A lone tryptophan sits at the start of an exposed β-strand in the target, an HPr-rel-A system PqqD family protein from Candidatus Accumulibacter. Its broad ring offers a surface to lean on, and the strand offers backbone groups to pair with. The complexes of target and binder discussed here are models, so every binding outcome is a prediction rather than a measurement.

The target sequence: MTRLLYRQLGDGAVVFDTANWHTHILTPAAAVIFEVFAEAGNGDAIAESRALELLREELDVDPGSPEMQQVLRSLQEMGMLAG

The starting minibinder, 64 residues long: MEPEEVDRSILRILLGVVDLAEREGLSIKEVAAELVRRFRANGFEAEAVVGENVITVYAKPAPN

Computed backbone of the complex, before any changes:
Amino acid sequence: MTRLLYRQLGDGAVVFDTANWHTHILTPAAAVIFEVFAEAGNGDAIAESRALELLREELDVDPGSPEMQQVLRSLQEMGMLAG
Amino acid sequence: MEPEEVDRSILRILLGVVDLAEREGLSIKEVAAELVRRFRANGFEAEAVVGENVITVYAKPAPN
């Protein structure tokens, strides 16, 4: 049932989207965040508010920083975030 | 080609490149390039789009 299949690769990850045959190759920073979001959503997209909560609570990261906003935008484009 | 056969074919290529990358220590750019090369060799349309935190390799069967 899981649409996104992932595998750790070095310090990053590779994510395969079985719905549209896209493969996403993540930097280490994006991979860490992807893993947290994927576990929380059990392989499905999570709400943006939930994602922000996880960044602050689980990762102790400022969601407002430019670097984190770029990561969130990338994950949203992958289909990890629901509205 | 049936969607399940496409998924399996793409998965086999993906896993082969991941295995190669783990053995050879490929960078994410090298992984993306190898994926595109192998997908194209296997009859898929493929390209890589490089972003800040993600490189996306698009692959699908070539249109008739």

The binder's second strand runs alongside the target strand that spans Trp21 to Leu26. Its first helix lies across the target's Trp21, Phe16, Val14 and Leu9, while its second helix covers the target's Ile25. Each variant makes one mutation in the template, meaning the best design so far.

## Val57 to Tyr

What happens if Val57, in the binder's second strand, becomes Tyr? The variant comes out far behind in the prediction. Valine's backbone hydrogen-bonds to that of the target's Thr23, whereas with tyrosine the binder cannot be placed reliably at all. A large ring may not fit where the strands meet, though so uncertain a model cannot confirm it. Val57 stays.

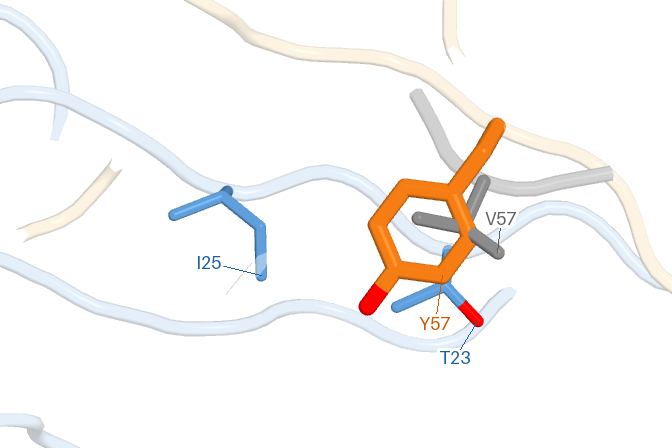
Val57 to Tyr near Thr23 and Ile25, with the old side chain in gray, the new one in orange and these target residues in blue. In every panel, a dashed line is a polar contact in that particular model; only those that persist from model to model count as bonds in the text.

## Val31 to Ile

Does one more carbon matter in the binder's second helix, with Val31 to Ile? The prediction puts variant and template about level. Either side chain rests against the target's Leu9 and Ile25, although with isoleucine the first helix gives up some packing against the target's Trp21, Phe16 and Val14. The template keeps valine.

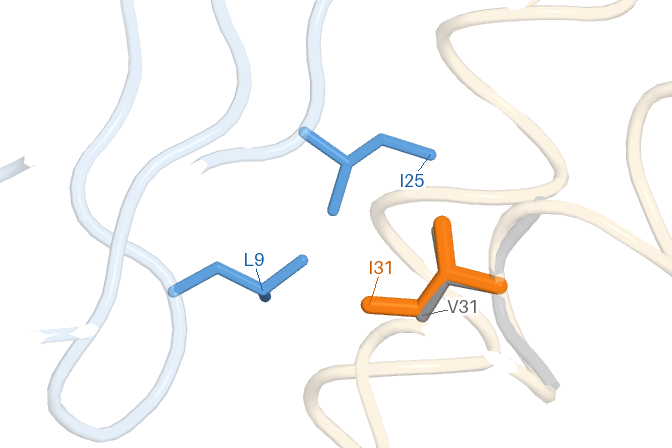
Val31 to Ile beside the target's Leu9 and Ile25.

## Glu52 to Thr

How does the binder fare when Glu52 to Thr removes a charge from a loop? It comes out about even. Glutamate lies against Gln70 in a target helix, while the shorter threonine only grazes that residue and the target's Thr27. This peripheral contact seems to be worth little, and the mutation is set aside.

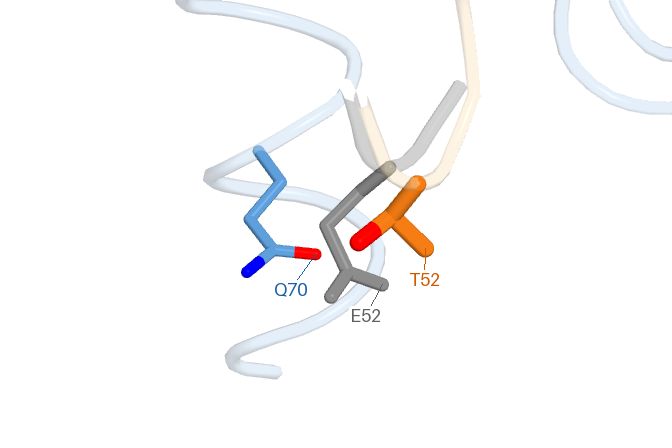
Glu52 to Thr beside the target's Gln70.

## Lys60 to Tyr

What about an aromatic ring late in the binder's second strand, Lys60 to Tyr? The predicted standing hardly moves. Lysine just brushes the target's Trp21, and tyrosine finds no lasting partner on the target. There is apparently little to lose here, and the template is unchanged.

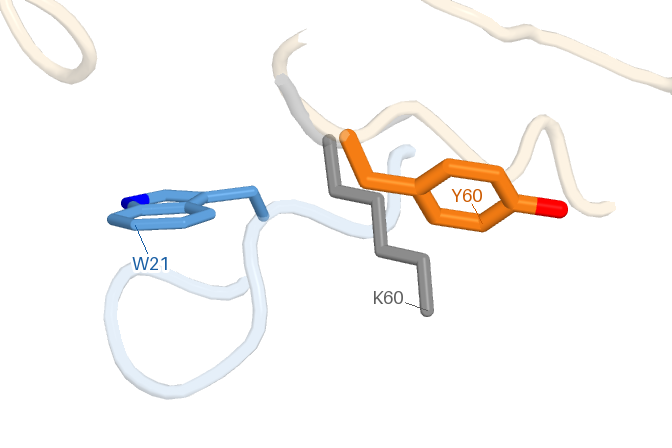
Lys60 to Tyr with the target's Trp21.

## Val57 to Asn

Suppose the binder's Val57 becomes Asn, similar in size but polar? This variant falls far behind in the prediction. As with tyrosine, no dependable arrangement of the complex emerges to show the backbone bond to the target's Thr23. Bulk alone cannot explain both results. A likelier reading is that valine, being compact, nonpolar and branched at its β-carbon, supports the pairing strand as neither replacement does, and it remains in the template.

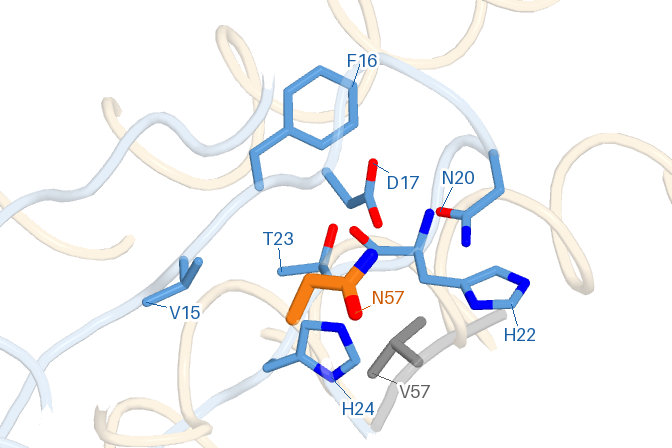
Val57 to Asn, laid onto the earlier design's pose, near target residues including Phe16, His22, Thr23 and His24.

## Lys60 to Phe

Would a ring without a hydroxyl, Lys60 to Phe, behave differently in the binder's strand? It comes out neither ahead nor behind. A faint touch on the target's Trp21 gives way to an equally faint one on His22, and the binder's Glu22 slips off the target's Leu9. Neither aromatic finds much to hold, and lysine stays.

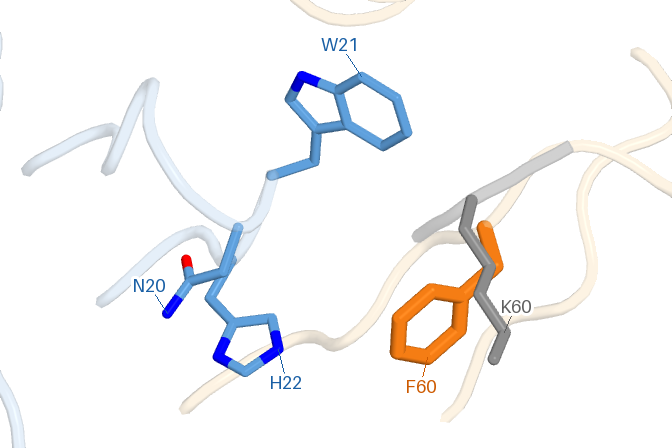
Lys60 to Phe near the target's Asn20, Trp21 and His22.

## Tyr58 to Pro

What does Tyr58 to Pro do within the binder's pairing strand? It comes out ahead in the prediction and becomes the template. Proline sits against the target's His22, as tyrosine does, so the visible gains lie elsewhere. The binder's Ala59 now forms a backbone hydrogen bond with the target's Trp21, and the binder's Leu14 reaches the target's Thr23.

Proline often disrupts strands because it has no amide hydrogen to donate. Here, however, binder residues 55, 57 and 59 make the backbone bonds to the target strand, and position 58 falls between them. Its ring plausibly holds the chain in a shape that extends the pairing.

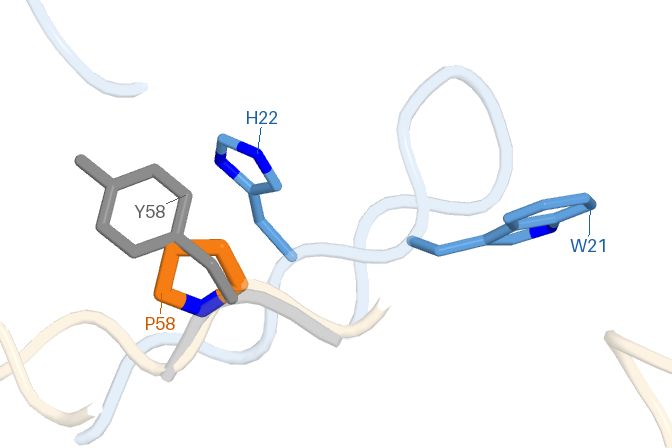
Tyr58 to Pro beside the target's Trp21 and His22.

## Ala21 to Leu

How does the binder's first helix take a larger hydrophobic group, Ala21 to Leu? The prediction places it behind the template. Both residues meet the target's Leu9, but the surroundings rearrange: the binder's Val18 gains contact with Leu9 while its Glu22 and Val31 lose it, and its Leu14 leaves the target's Val14. Leucine probably crowds a spot that alanine already fills, and it is not kept.

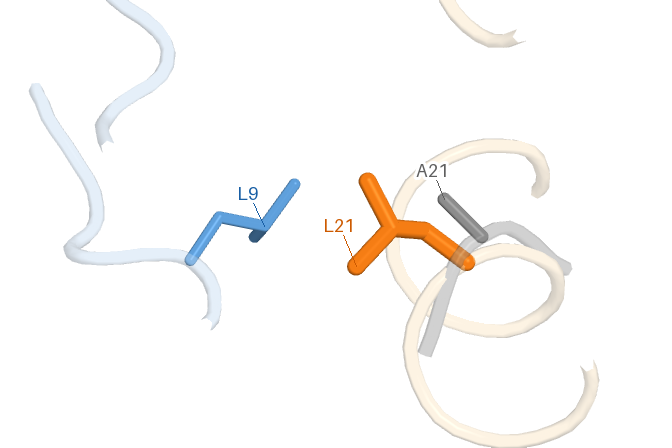
Ala21 to Leu beside the target's Leu9.

## Val31 to Ile with Pro58

Now that the binder carries Pro58, how does Val31 to Ile fare? This time it comes out behind. Residue 31 still touches the target's Leu9 and Ile25. The binder's Val18 and Glu52 pick up the target's Leu9 and Gln70, respectively, while its Leu11 loses the target's Leu5. These shifts do not clearly explain the setback. Valine is retained.

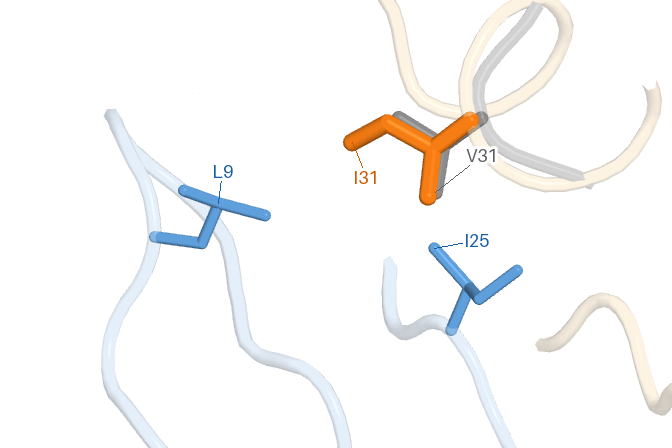
Val31 to Ile in the Pro58 template, with the target's Leu9 and Ile25.

## Ile10 to Val

What follows from trimming one carbon off the binder's first helix, Ile10 to Val? The variant lands far behind in the prediction. Isoleucine nestles against the target's Phe16 and Trp21, but valine keeps no consistent contact with the target. The binder's Leu11 also loses the target's Leu5, and a new contact between its Ile28 and the target's Thr27 does not compensate. Reaching those aromatic rings appears to take isoleucine's full length, so Ile10 stays.

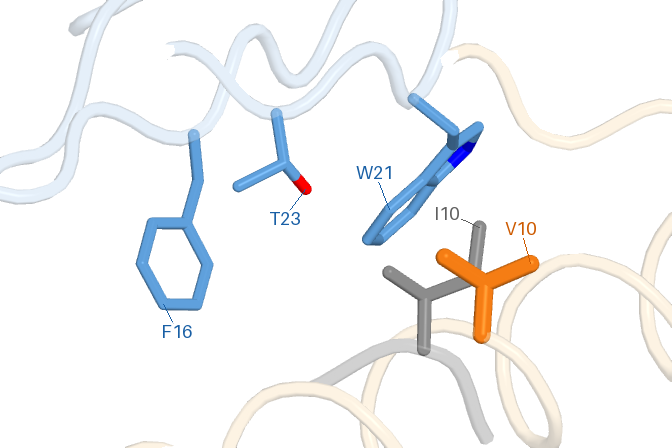
Ile10 to Val near the target's Phe16, Trp21 and Thr23.

## Val6 to Ile

And the reverse exchange one turn earlier in that helix, Val6 to Ile? The predicted result is roughly a tie. Both side chains lean on the target's Trp21, and no other contact changes. Valine seems to reach the ring well enough, and the template keeps it.

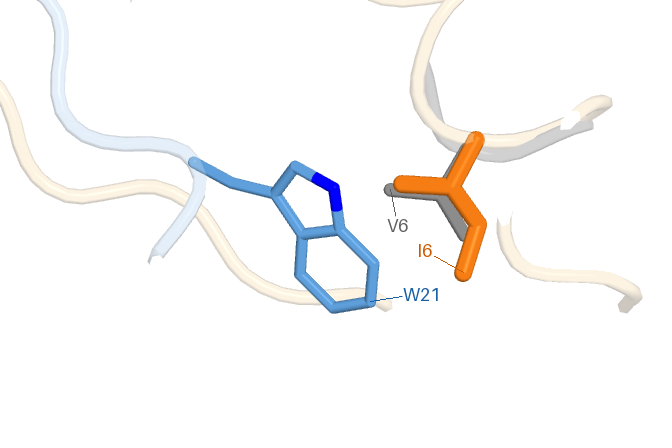
Val6 to Ile beside the target's Trp21.

## Leu14 to Ile

Does shape matter at constant size, as with Leu14 to Ile in the binder's first helix? Here it does: the variant comes out ahead in the prediction, and Ile14 joins Pro58 in the template. Leucine contacts the target's Val14, Phe16 and Thr23. Isoleucine keeps Phe16 and Thr23, while the binder's Val18 takes over the target's Val14. Moving the branch nearer the backbone may let the helix settle more snugly onto the sheet.

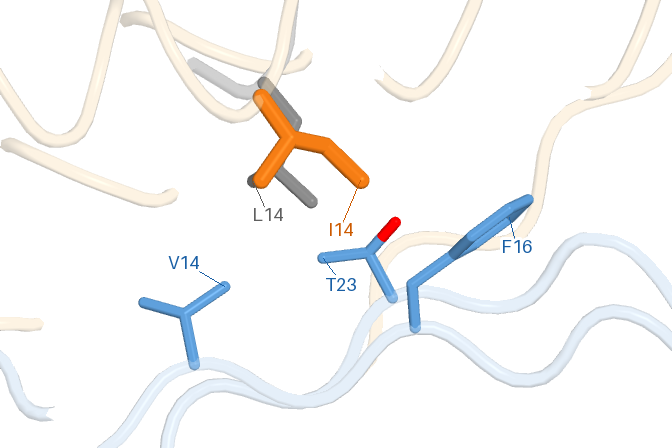
Leu14 to Ile with the target's Val14, Phe16 and Thr23.

## Ile28 to Met

What if the binder's second helix trades a branched side chain for an unbranched one, Ile28 to Met? The prediction puts methionine ahead, and it is carried forward. Where isoleucine meets only the target's Ile25, methionine extends along Ile25, Leu26 and Thr27. Its length and flexibility probably let it follow a surface beyond isoleucine's reach.

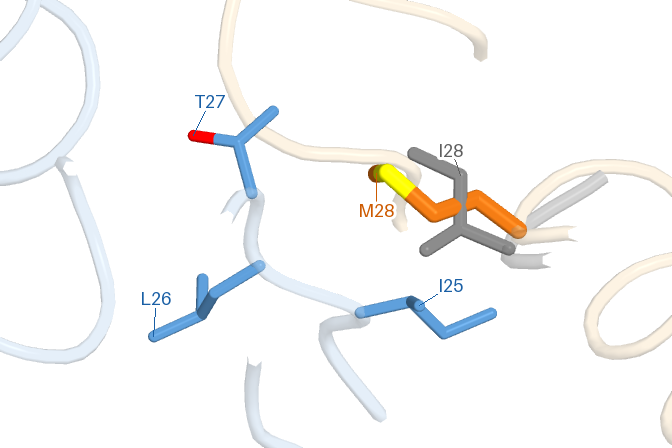
Ile28 to Met beside the target's Ile25, Leu26 and Thr27.

## Pro58 to Glu

How does the binder's strand respond to a flexible, charged residue, Pro58 to Glu? It comes out far behind, and proline stays. Glutamate still lies against the target's His22, so the contacts alone do not explain the drop. Since tyrosine, proline and glutamate all touch that histidine, proline's advantage may lie in restraining the backbone, with glutamate perhaps also paying to shield its charge from water.

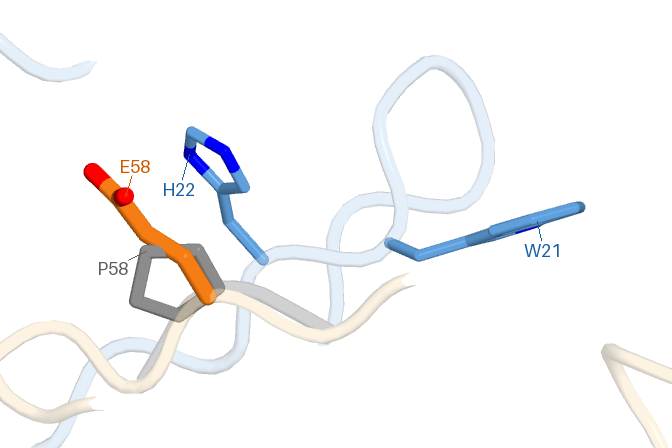
Pro58 to Glu near the target's Trp21 and His22.

## Val31 to Ile with Ile14 and Met28

With Ile14 and Met28 also in the binder, where does Val31 to Ile stand? It runs about level with the template in the prediction. Contact with the target's Leu9 and Ile25 persists, and the binder's Val18 again gains Leu9. The effect of this mutation seems to depend on its surroundings, but the extra carbon helps in none of them. Valine remains.

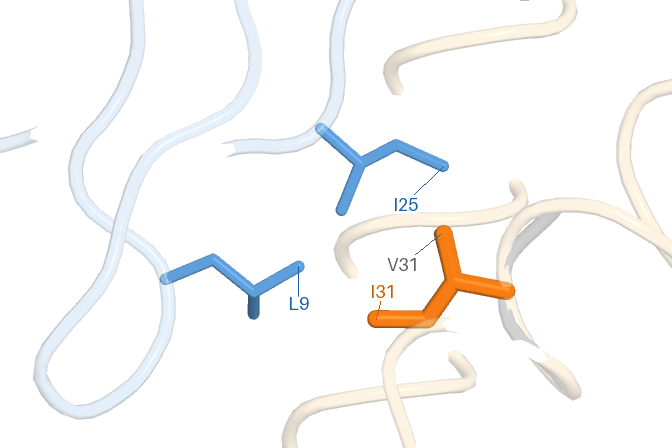
Val31 to Ile in the template carrying Ile14 and Met28, with the target's Leu9 and Ile25.

## Leu15 to Ile

What comes of Leu15 to Ile, next door to Ile14 in the binder's first helix? The prediction is essentially unchanged. Each side chain merely skims the target's Arg7, so branching presumably matters less than at position 14, which presses against the sheet. The mutation is not adopted.

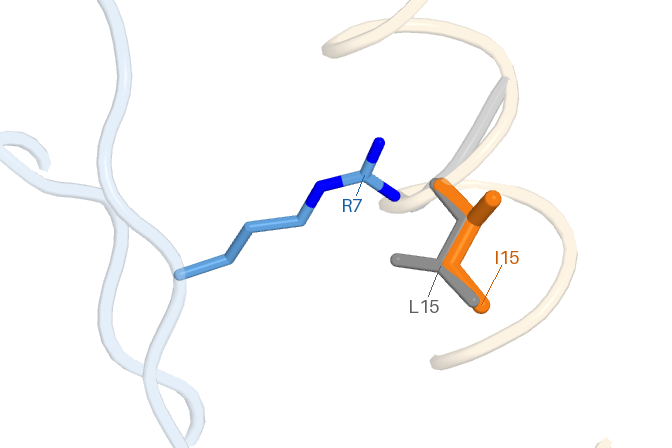
Leu15 to Ile near the target's Arg7.

## Ala59 to Leu

What does a bigger side chain bring to the binder's second strand, in Ala59 to Leu? This variant comes out far behind in the prediction. The backbone bond to the target's Trp21 survives, and leucine even adds packing against that residue, so the contacts give no direct reason for the loss. The added bulk may strain the fit around the tryptophan. Alanine stays.

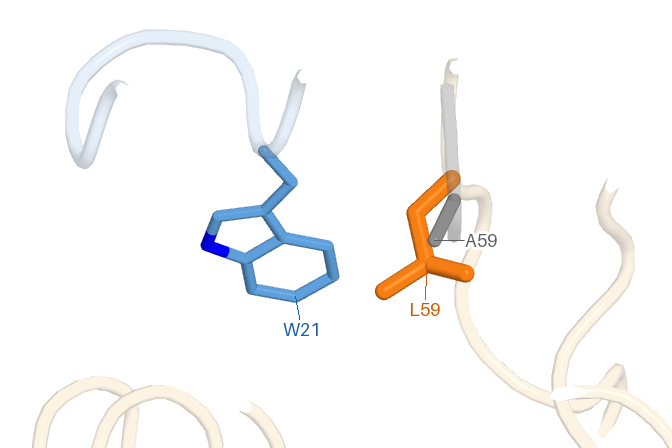
Ala59 to Leu beside the target's Trp21.

## What the target wants

The best design combines Tyr58 to Pro, Leu14 to Ile and Ile28 to Met, and it comes out far ahead of the starting design in the prediction, with a confidently modeled interface.

Its sequence: MEPEEVDRSILRIILGVVDLAEREGLSMKEVAAELVRRFRANGFEAEAVVGENVITVPAKPAPN

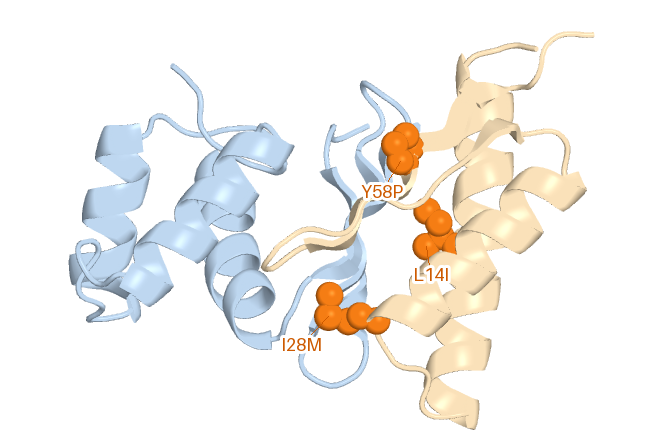
The whole final complex, with the target in pale blue, the binder in pale orange and the changed side chains Ile14, Met28 and Pro58 as orange spheres.

The predictions favor a binder that continues the target's sheet, with the backbones of its Asn53, Ile55, Val57 and Ala59 bonded to the target's Thr27, Ile25, Thr23 and Trp21. Along that stretch they prefer compact, nonpolar valine at 57, rigid proline at 58 and small alanine at 59.

On the binder's helices, they favor hydrophobic side chains of closely matched length and shape. Ile10 reaches the target's Phe16 and Trp21, Ile14 fits against its Phe16 and Thr23, and Met28 stretches from its Ile25 to Thr27. Around the target's Leu9, the binder's modest Ala21 and Val31 are enough.

The changes to avoid, on these predictions, are shortening binder residue 10, enlarging 21 or 59 to leucine, putting tyrosine or asparagine at 57, and putting glutamate at 58. Binder positions 6, 15, 52 and 60 tolerate the substitutions tried without benefiting from them.